The target is a virion structural protein: MILRQLGSNQTELSLNNGNSIFFSYETPVAGFDAEDGFFKTETYYSKTTSRHINQYFKHVDENDINVVPDEYIVALVNHDVK

The starting binder is a nanobody, numbered sequentially along its chain: QLQLVESGGGLVQAGGSLRLSCTASGFTFRMGWFRQGPGKEREFVASISYNGYSINYADSVKGRFTISRDNAKNTLYLQMNSLKSEDTAVYYCAAIQHFNDIPPSSELAYYYWGKGTRVTVSS

Predicted complex (target, then binder):
Amino acid sequence: MILRQLGSNQTELSLNNGNSIFFSYETPVAGFDAEDGFFKTETYYSKTTSRHINQYFKHVDENDINVVPDEYIVALVNHDVK
Amino acid sequence: QLQLVESGGGLVQAGGSLRLSCTASGFTFRMGWFRQGPGKEREFVASISYNGYSINYADSVKGRFTISRDNAKNTLYLQMNSLKSEDTAVYYCAAIQHFNDIPPSSELAYYYWGKGTRVTVSS
Repeated sequence: MILRQLGSNQTELSLNNGNSIFFSYETPVAGFDAEDGFFKTETYYSKTTSRHINQYFKHVDENDINVVPDEYIVALVNHDVK
Repeated sequence: QLQLVESGGGLVQAGGSLRLSCTASGFTFRMGWFRQGPGKEREFVASISYNGYSINYADSVKGRFTISRDNAKNTLYLQMNSLKSEDTAVYYCAAIQHFNDIPPSSELAYYYWGKGTRVTVSS
């Protein structure tokens, strides 16, 4: 897995399975699911976090980004079989 | 603990249709349908990813069965058309709450199972 700093308080975790998780500060809020494509949280956190998400997706068509609950994002980082 | 409850099973004539439902008591990630016919091992029927972009079917049901889900209702569906006597089985809803690398056609990919709903297709 690879951890990349994309900007101030903006971090991407890339997993070996093709999944990626984007963090605004310490909160996982967006990313890419190898099965289901791009996603972002349905939860509003702050104006700054919304800007971070928009910057992360600056080259992605908004119609290609799924809006998901935070449980979905947690499910992608938990590679444990249970 | 996550609970899955199937419904919609029953007796139907060959060529007929049934729609199965499965309601989950909480968040589910990947979901699927399996079935076990008389004297047979449980076999894969269909699976669906959370947003529905990855869908798989057993060859025996392709073109006749349609899997879908409604995440707002925590509900999984199986529309079964053109039913055959070979489709007679107990149908099980299966789910996992987290990503794993196990193929969705394997029972090992799923940790939560319903008690099943019986489908009988008469000739």

Every structure and outcome here reflects a computer model's prediction of the interface, and none comes from an experiment.

The first trial mutates the binder's tyrosine 53 to glycine. The tyrosine lies against the target's Asp36 and Asn66, hydrogen bonding to Asn66 and, through its backbone, to Asp36. The mutation is predicted to strengthen binding, so this variant becomes the template, the best design so far, on which further mutations are made. Glycine keeps only the backbone bond. The contacts do not explain the gain, though a more flexible backbone may fit this spot with less strain.

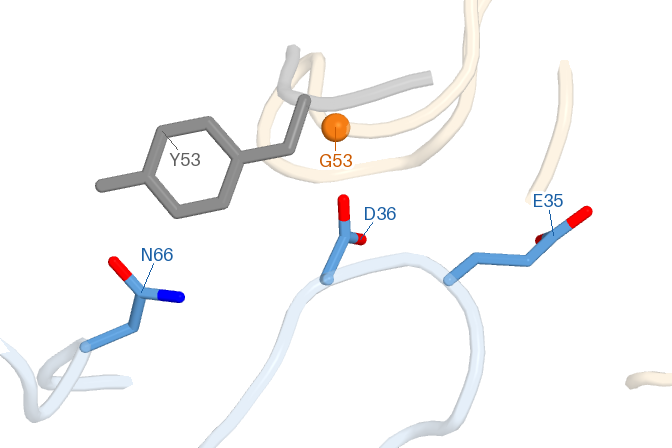
Tyrosine 53 to glycine near target Glu35, Asp36 and Asn66, with the old side chain in gray, the new residue in orange and target residues in blue. The close-ups each come from a single predicted structure, whose polar contacts are dashed; only those that persist from model to model count as bonds in the text.

Next, the binder's phenylalanine 27, which rests on Glu71, Tyr72 and Ala75 of a target helix, changes to valine. Predicted binding weakens sharply, and the template stays. The binder can no longer be placed reliably on the target. A short, branched side chain probably cannot cover the stretch of helix that the ring spans.

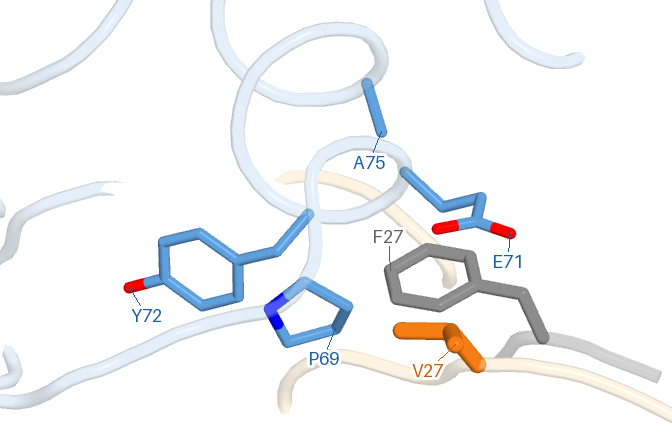
Phenylalanine 27 to valine, with target Pro69, Glu71, Tyr72 and Ala75.

The third trial changes asparagine 51 to leucine. This binder residue touches the target's Asp36 and Asn66 and makes a backbone hydrogen bond to Asp36. Leucine is predicted to strengthen binding and joins the template. It preserves those contacts, while binder Ser49 gains one with target Glu35. Leucine may offer a better packing surface at a position where the hydrogen bond needs only the backbone.

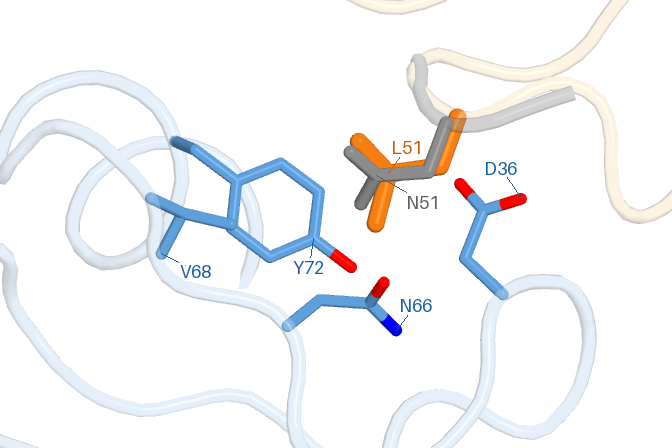
Asparagine 51 to leucine beside target Asp36, Asn66, Val68 and Tyr72.

Three binder mutations then come together: arginine 30 to glycine, glycine 52 to asparagine and histidine 98 to arginine. On the target, the original arginine forms a salt bridge with Glu35, the glycine grazes Asp36, and the histidine meets Ala75 and Asn78. The combination is predicted to weaken binding greatly and is dropped. No dependable bound arrangement emerges. Losing the salt bridge could contribute, but any of the three might be responsible.

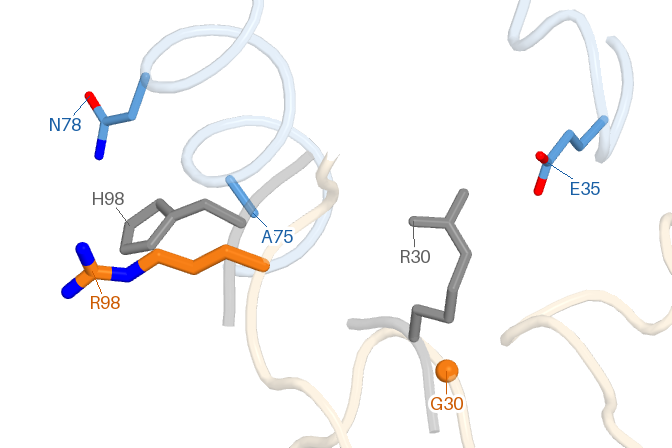
Histidine 98 to arginine and arginine 30 to glycine, with target Glu35, Ala75 and Asn78.

The fifth trial takes the binder's phenylalanine 29 to tyrosine, histidine 98 to leucine and phenylalanine 99 to histidine. Beforehand, position 29 sits on target Tyr72, Ala75 and Leu76, and position 98 on Ala75 and Asn78. Position 99 touches target Asn17 and His79 and shares a backbone hydrogen bond with Ala75. Together the mutations are predicted to strengthen binding, and all three enter the template.

Binder Tyr29 keeps its packing and adds a hydrogen bond to target Asp33, while binder Leu98 extends to target Asp80. The binder's His99 now touches target Leu76, hydrogen bonds to Asn19 and His79, and adds backbone bonds to His79 and Asp80. Binder Asp101 also bonds to target His79. The gain plausibly comes from adding polar partners while retaining rings, although no single mutation can take the credit.

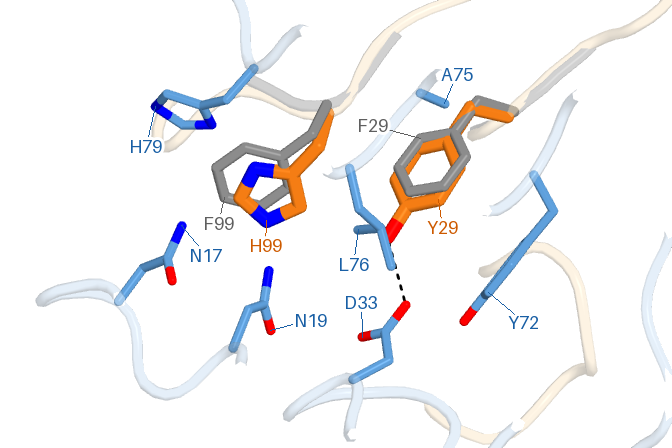
Phenylalanine 99 to histidine and phenylalanine 29 to tyrosine among target Asn17, Asn19, Asp33, Tyr72, Ala75, Leu76 and His79.

The next trial changes the binder's arginine 30 to leucine, glycine 53 to glutamine and leucine 98 to phenylalanine. The old residues supply, respectively, the salt bridge to target Glu35, a backbone bond to Asp36, and packing against Ala75, Asn78 and Asp80. Binding is predicted to weaken, leaving the template as it is. Binder Leu30 has no stable partner, Phe98 misses target Asp80, and binder His99 loses some hydrogen bonds. Glutamine's added packing on target Asp36 and a bond from binder Ser54 to target Glu35 apparently do not compensate.

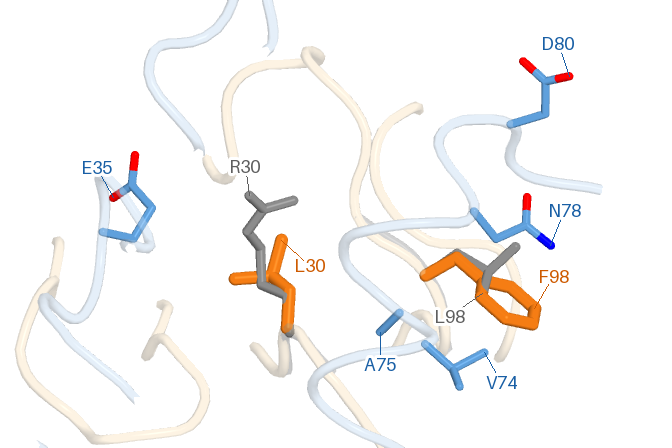
Leucine 98 to phenylalanine and arginine 30 to leucine, with target Glu35, Val74, Ala75, Asn78 and Asp80.

In the seventh trial, the binder's tyrosine 50 changes to arginine. The ring lies on target Pro69 and Tyr72, and the backbone bonds to Asp36. A large loss of binding is predicted, so tyrosine stays. Arginine keeps the backbone bond but leaves Pro69, and the binder shifts, pulling its Phe27 and Tyr29 off target Tyr72. This suggests that the ring helps position the other aromatic residues.

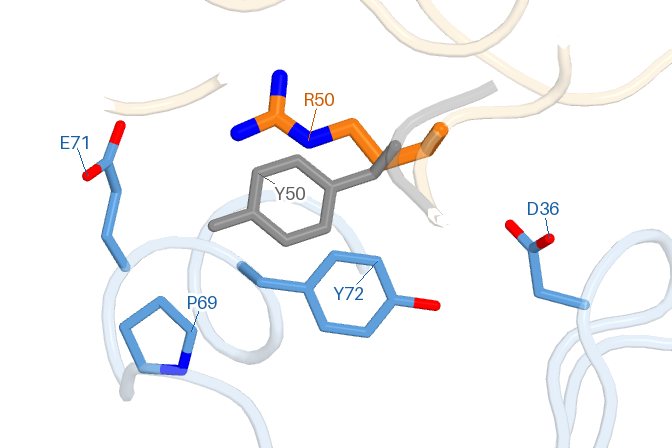
Tyrosine 50 to arginine near target Asp36, Pro69, Glu71 and Tyr72.

Another trial combines the binder mutations tyrosine 50 to histidine, leucine 51 to proline and leucine 98 to glycine. The first two positions make backbone bonds to target Asp36 and between them touch Asp36, Asn66, Pro69 and Tyr72; the third meets Ala75, Asn78 and Asp80. This set is predicted to weaken binding severely and is discarded. Both backbone bonds vanish, glycine only brushes Ala75, and binder Phe27 and Tyr29 slip off that same residue. Proline has no amide hydrogen to donate, which may explain part of the damage.

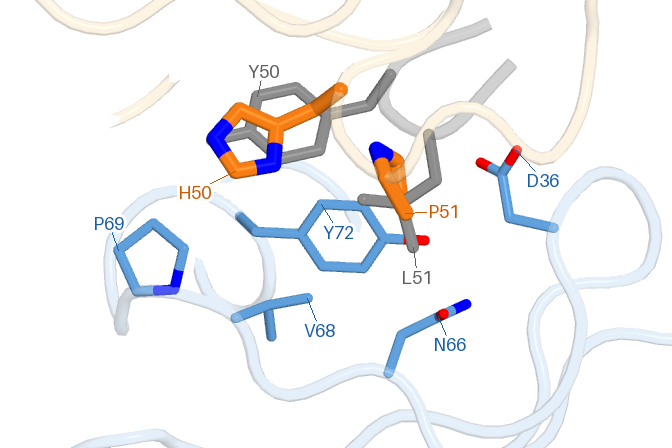
Leucine 51 to proline and tyrosine 50 to histidine, with target Asp36, Asn66, Val68, Pro69 and Tyr72.

The ninth trial mutates glycine 52 to lysine, at a binder position that only skims target Asp36. Modelled binding weakens, and glycine is retained. Despite its positive charge, lysine forms no salt bridge with the aspartate. Binder Leu51 gains contact with target Tyr72, but binder Tyr50 loses its backbone bond to Asp36 and binder Ser49 leaves target Glu35. The added side chain may distort the loop.

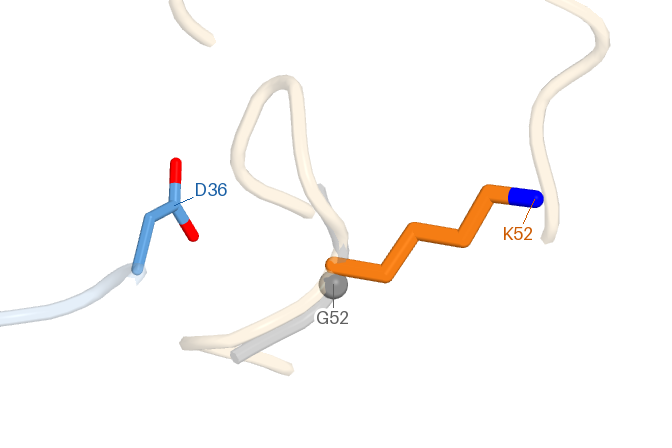
Glycine 52 to lysine beside target Asp36.

Next come the binder's arginine 30 to serine, glycine 52 to aspartate and tyrosine 111 to leucine. The arginine pairs with target Glu35, the glycine lies near Asp36, and the tyrosine touches Asp80 and Lys82, hydrogen bonding to the former. Predicted binding falls steeply, and none is kept. The complex is too uncertain for contacts to be read. Removing a positive charge and adding a negative one near acidic target residues may cause repulsion, though the missing tyrosine could matter too.

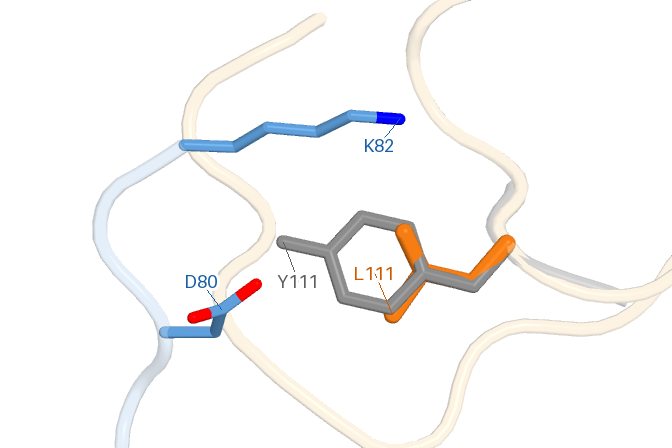
Tyrosine 111 to leucine near target Asp80 and Lys82, with the variant overlaid on the template's pose.

The eleventh trial changes the binder's tyrosine 50 to lysine, glycine 53 to asparagine and isoleucine 102 to threonine. The tyrosine covers target Pro69 and Tyr72, both it and the glycine make backbone bonds to Asp36, and the isoleucine touches Lys82. The mutations are predicted to weaken binding and are set aside. Asparagine adds hydrogen bonds to target Asp36 and Asn66, but lysine misses Pro69 and threonine holds no lasting contact. The binder shifts much as it does with arginine at 50, again pointing to the missing ring.

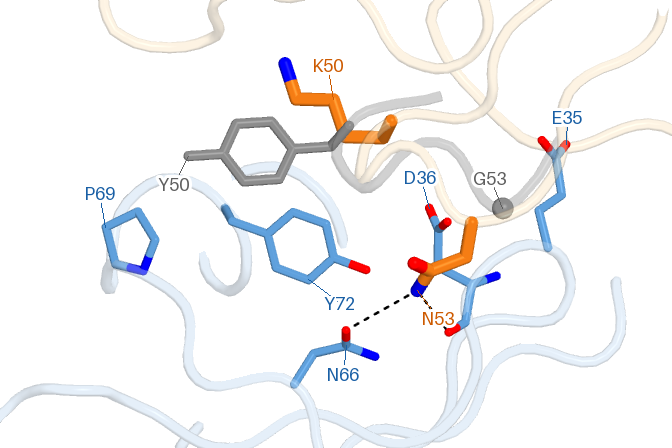
Tyrosine 50 to lysine and glycine 53 to asparagine, with target Glu35, Asp36, Asn66, Pro69 and Tyr72.

The binder's serine 54, which leans on target Glu35, then changes to threonine. Predicted binding is essentially unchanged, and the template keeps serine. Threonine maintains the contact and adds hydrogen bonds to the glutamate's backbone. These may merely replace bonds to water, bringing little net benefit.

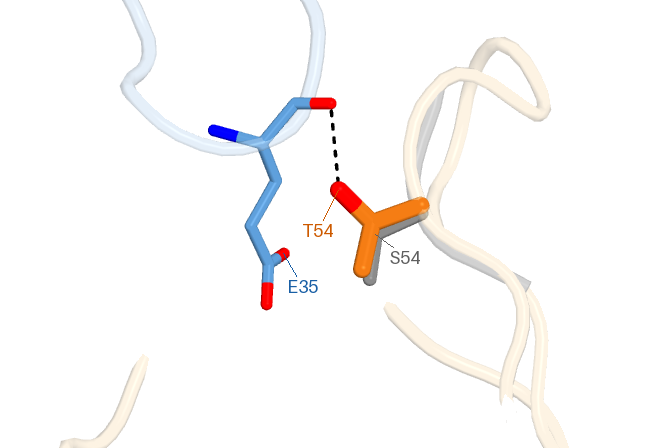
Serine 54 to threonine beside target Glu35.

The thirteenth trial takes the binder's leucine 51 to serine. Leucine contacts target Asp36 and Asn66, with a backbone bond to Asp36. The mutation is predicted to weaken binding greatly, so leucine remains. Serine holds on to Asp36 but loses Asn66. Farther away, binder Leu98 leaves target Asn78 and Asp80, and binder His99 loses its bond to target Asn19. Bulk at 51 seems to help seat the whole interface.

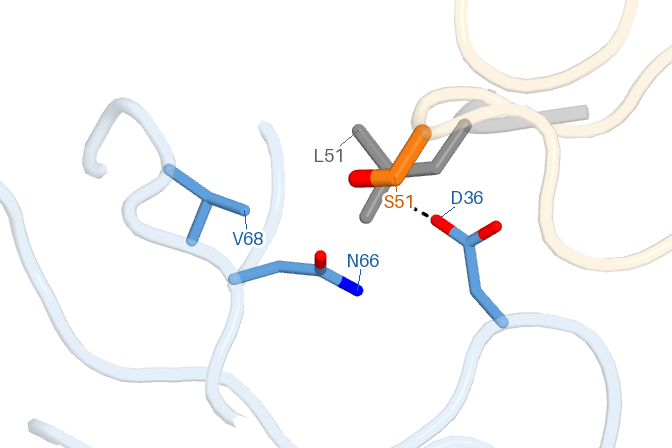
Leucine 51 to serine near target Asp36, Asn66 and Val68.

The following trial mutates the binder's tyrosine 50 to tryptophan, leucine 51 to arginine and serine 54 to histidine. On the target, tyrosine rests against Pro69 and Tyr72, leucine against Asp36 and Asn66, and serine against Glu35. Weaker binding is predicted, and the template stands. Those contacts all survive, tryptophan also reaches target Val68, and arginine hydrogen bonds to Asn66. However, binder Phe27 loses target Ala75, perhaps because the larger residues nudge the binder out of place.

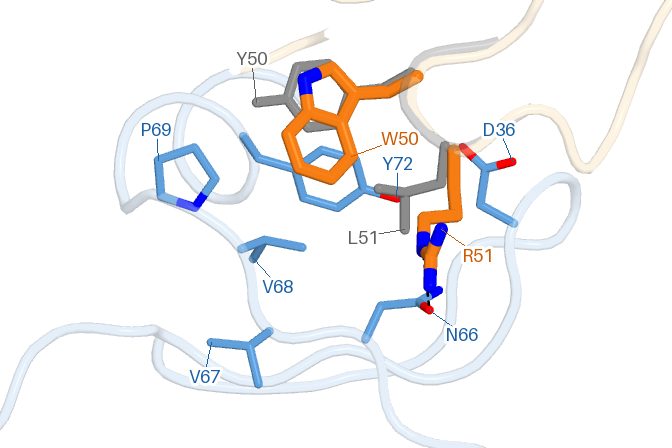
Tyrosine 50 to tryptophan and leucine 51 to arginine among target Asp36, Asn66, Val67, Val68, Pro69 and Tyr72.

The fifteenth trial changes the binder's tyrosine 29 to phenylalanine, serine 54 to arginine and aspartate 101 to threonine. The tyrosine sits on the target helix and bonds to Asp33, the serine touches Glu35, and the aspartate bonds to His79. The trio is predicted to weaken binding and is not carried forward. Packing at 29 and 54 persists, but both hydrogen bonds disappear, as do binder His99's bond to target Asn19 and its backbone bond to His79. These polar contacts probably matter collectively.

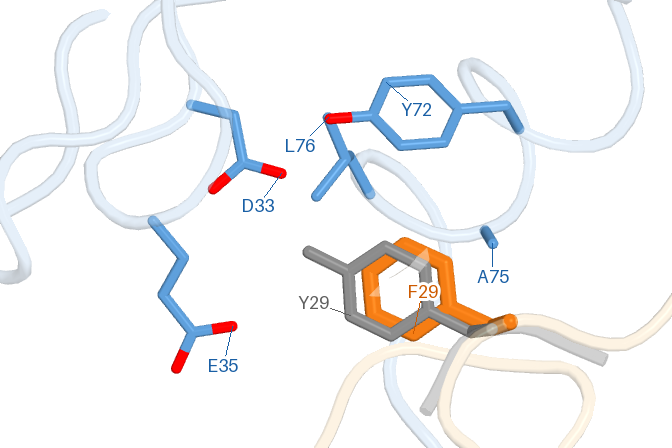
Tyrosine 29 to phenylalanine, with target Asp33, Glu35, Tyr72, Ala75 and Leu76.

A single binder mutation follows, tyrosine 29 to alanine. Besides bonding to target Asp33, the tyrosine covers Tyr72, Ala75 and Leu76. Computed binding becomes much weaker, and the template is unchanged. Alanine makes no consistent contact, and binder Leu98 and His99 lose some of theirs. The ring likely acts as an anchor that also supports its neighbours.

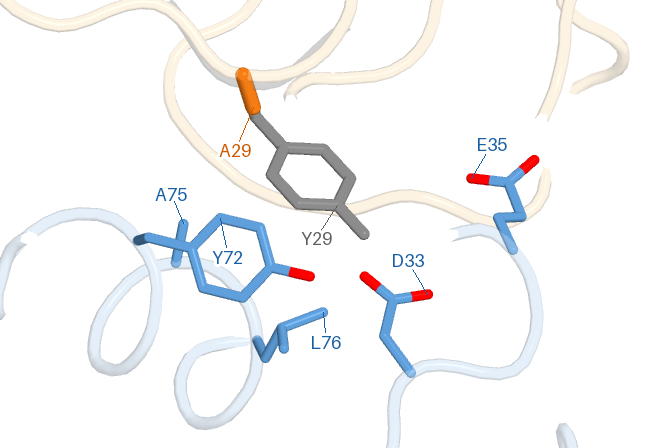
Tyrosine 29 to alanine, with target Asp33, Glu35, Tyr72, Ala75 and Leu76.

In the seventeenth trial, the binder's phenylalanine 27, lying across target Glu71, Tyr72 and Ala75, changes to methionine. This is predicted to weaken binding sharply, so phenylalanine stays. Methionine reaches Glu71 and Tyr72 but misses Ala75. Taken with the valine result, this suggests that the site needs a broad, rigid ring as well as hydrophobic character.

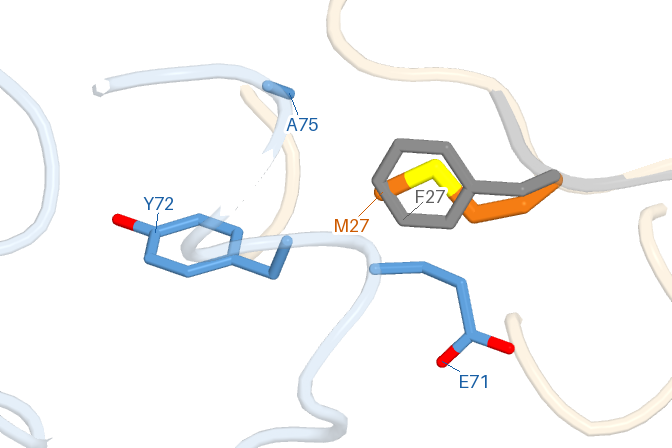
Phenylalanine 27 to methionine near target Glu71, Tyr72 and Ala75.

The eighteenth trial takes the binder's glycine 53 to tyrosine, histidine 99 to phenylalanine and leucine 108 to glutamate. The glycine and leucine make backbone bonds to target Asp36 and Lys82, respectively, and the histidine's hydrogen bond partners include Asn19 and His79. Binding is predicted to weaken, and the template holds. Tyrosine regains its bond to target Asn66, but phenylalanine bonds to neither Asn19 nor His79, and glutamate finds no regular partner. Binder Asp101 also loses its bond to target His79. The result fits the earlier preference for glycine at 53, though the lost bonds may contribute.

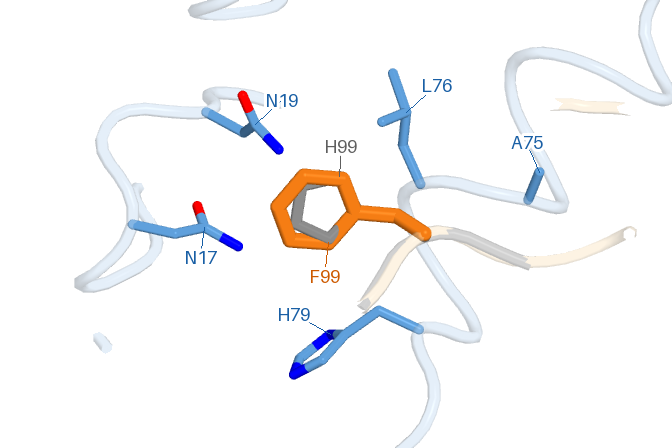
Histidine 99 to phenylalanine among target Asn17, Asn19, Ala75, Leu76 and His79.

The best design is therefore the template from the fifth trial, predicted to bind far more strongly than the start, with a confidently modelled interface. It carries tyrosine 53 to glycine, asparagine 51 to leucine, phenylalanine 29 to tyrosine, histidine 98 to leucine and phenylalanine 99 to histidine.

Its sequence is: QLQLVESGGGLVQAGGSLRLSCTASGFTYRMGWFRQGPGKEREFVASISYLGGSINYADSVKGRFTISRDNAKNTLYLQMNSLKSEDTAVYYCAAIQLHNDIPPSSELAYYYWGKGTRVTVSS

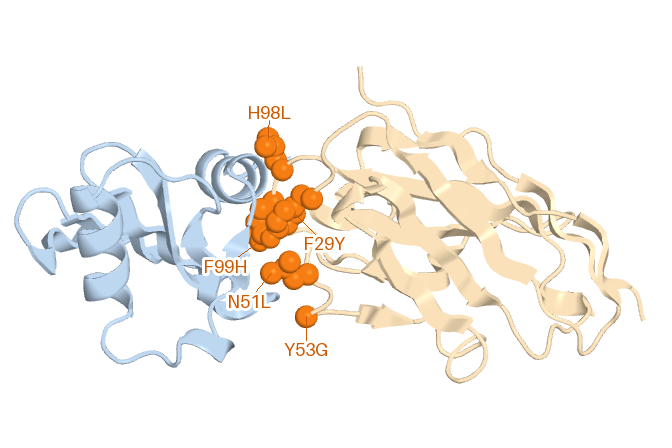
The whole final complex, with the target in pale blue, the binder in pale orange and side chains that differ from the start as orange spheres.

Against this target, the predictions favor aromatic rings at binder positions 27, 29 and 50, covering target Pro69 and the helix face around Tyr72 and Ala75. Beside target Asp36, they favor a binder loop that hydrogen bonds through its backbone, with leucine at 51 and glycine at 52 and 53; serine and threonine serve about equally at 54. Binder Tyr29, Leu98 and His99 are favored as a group, combining packing with hydrogen bonds to target Asn19, Asp33 and His79. Binder Arg30, paired with target Glu35, and the contacts with target Asp80 and Lys82 look worth keeping, though they are mutated only in combinations.

The predictions disfavor replacing the anchoring rings with small or flexible side chains, shrinking position 51, and crowding the loop's glycines. Extra contacts in one place tend not to improve predicted binding when established ones are lost elsewhere.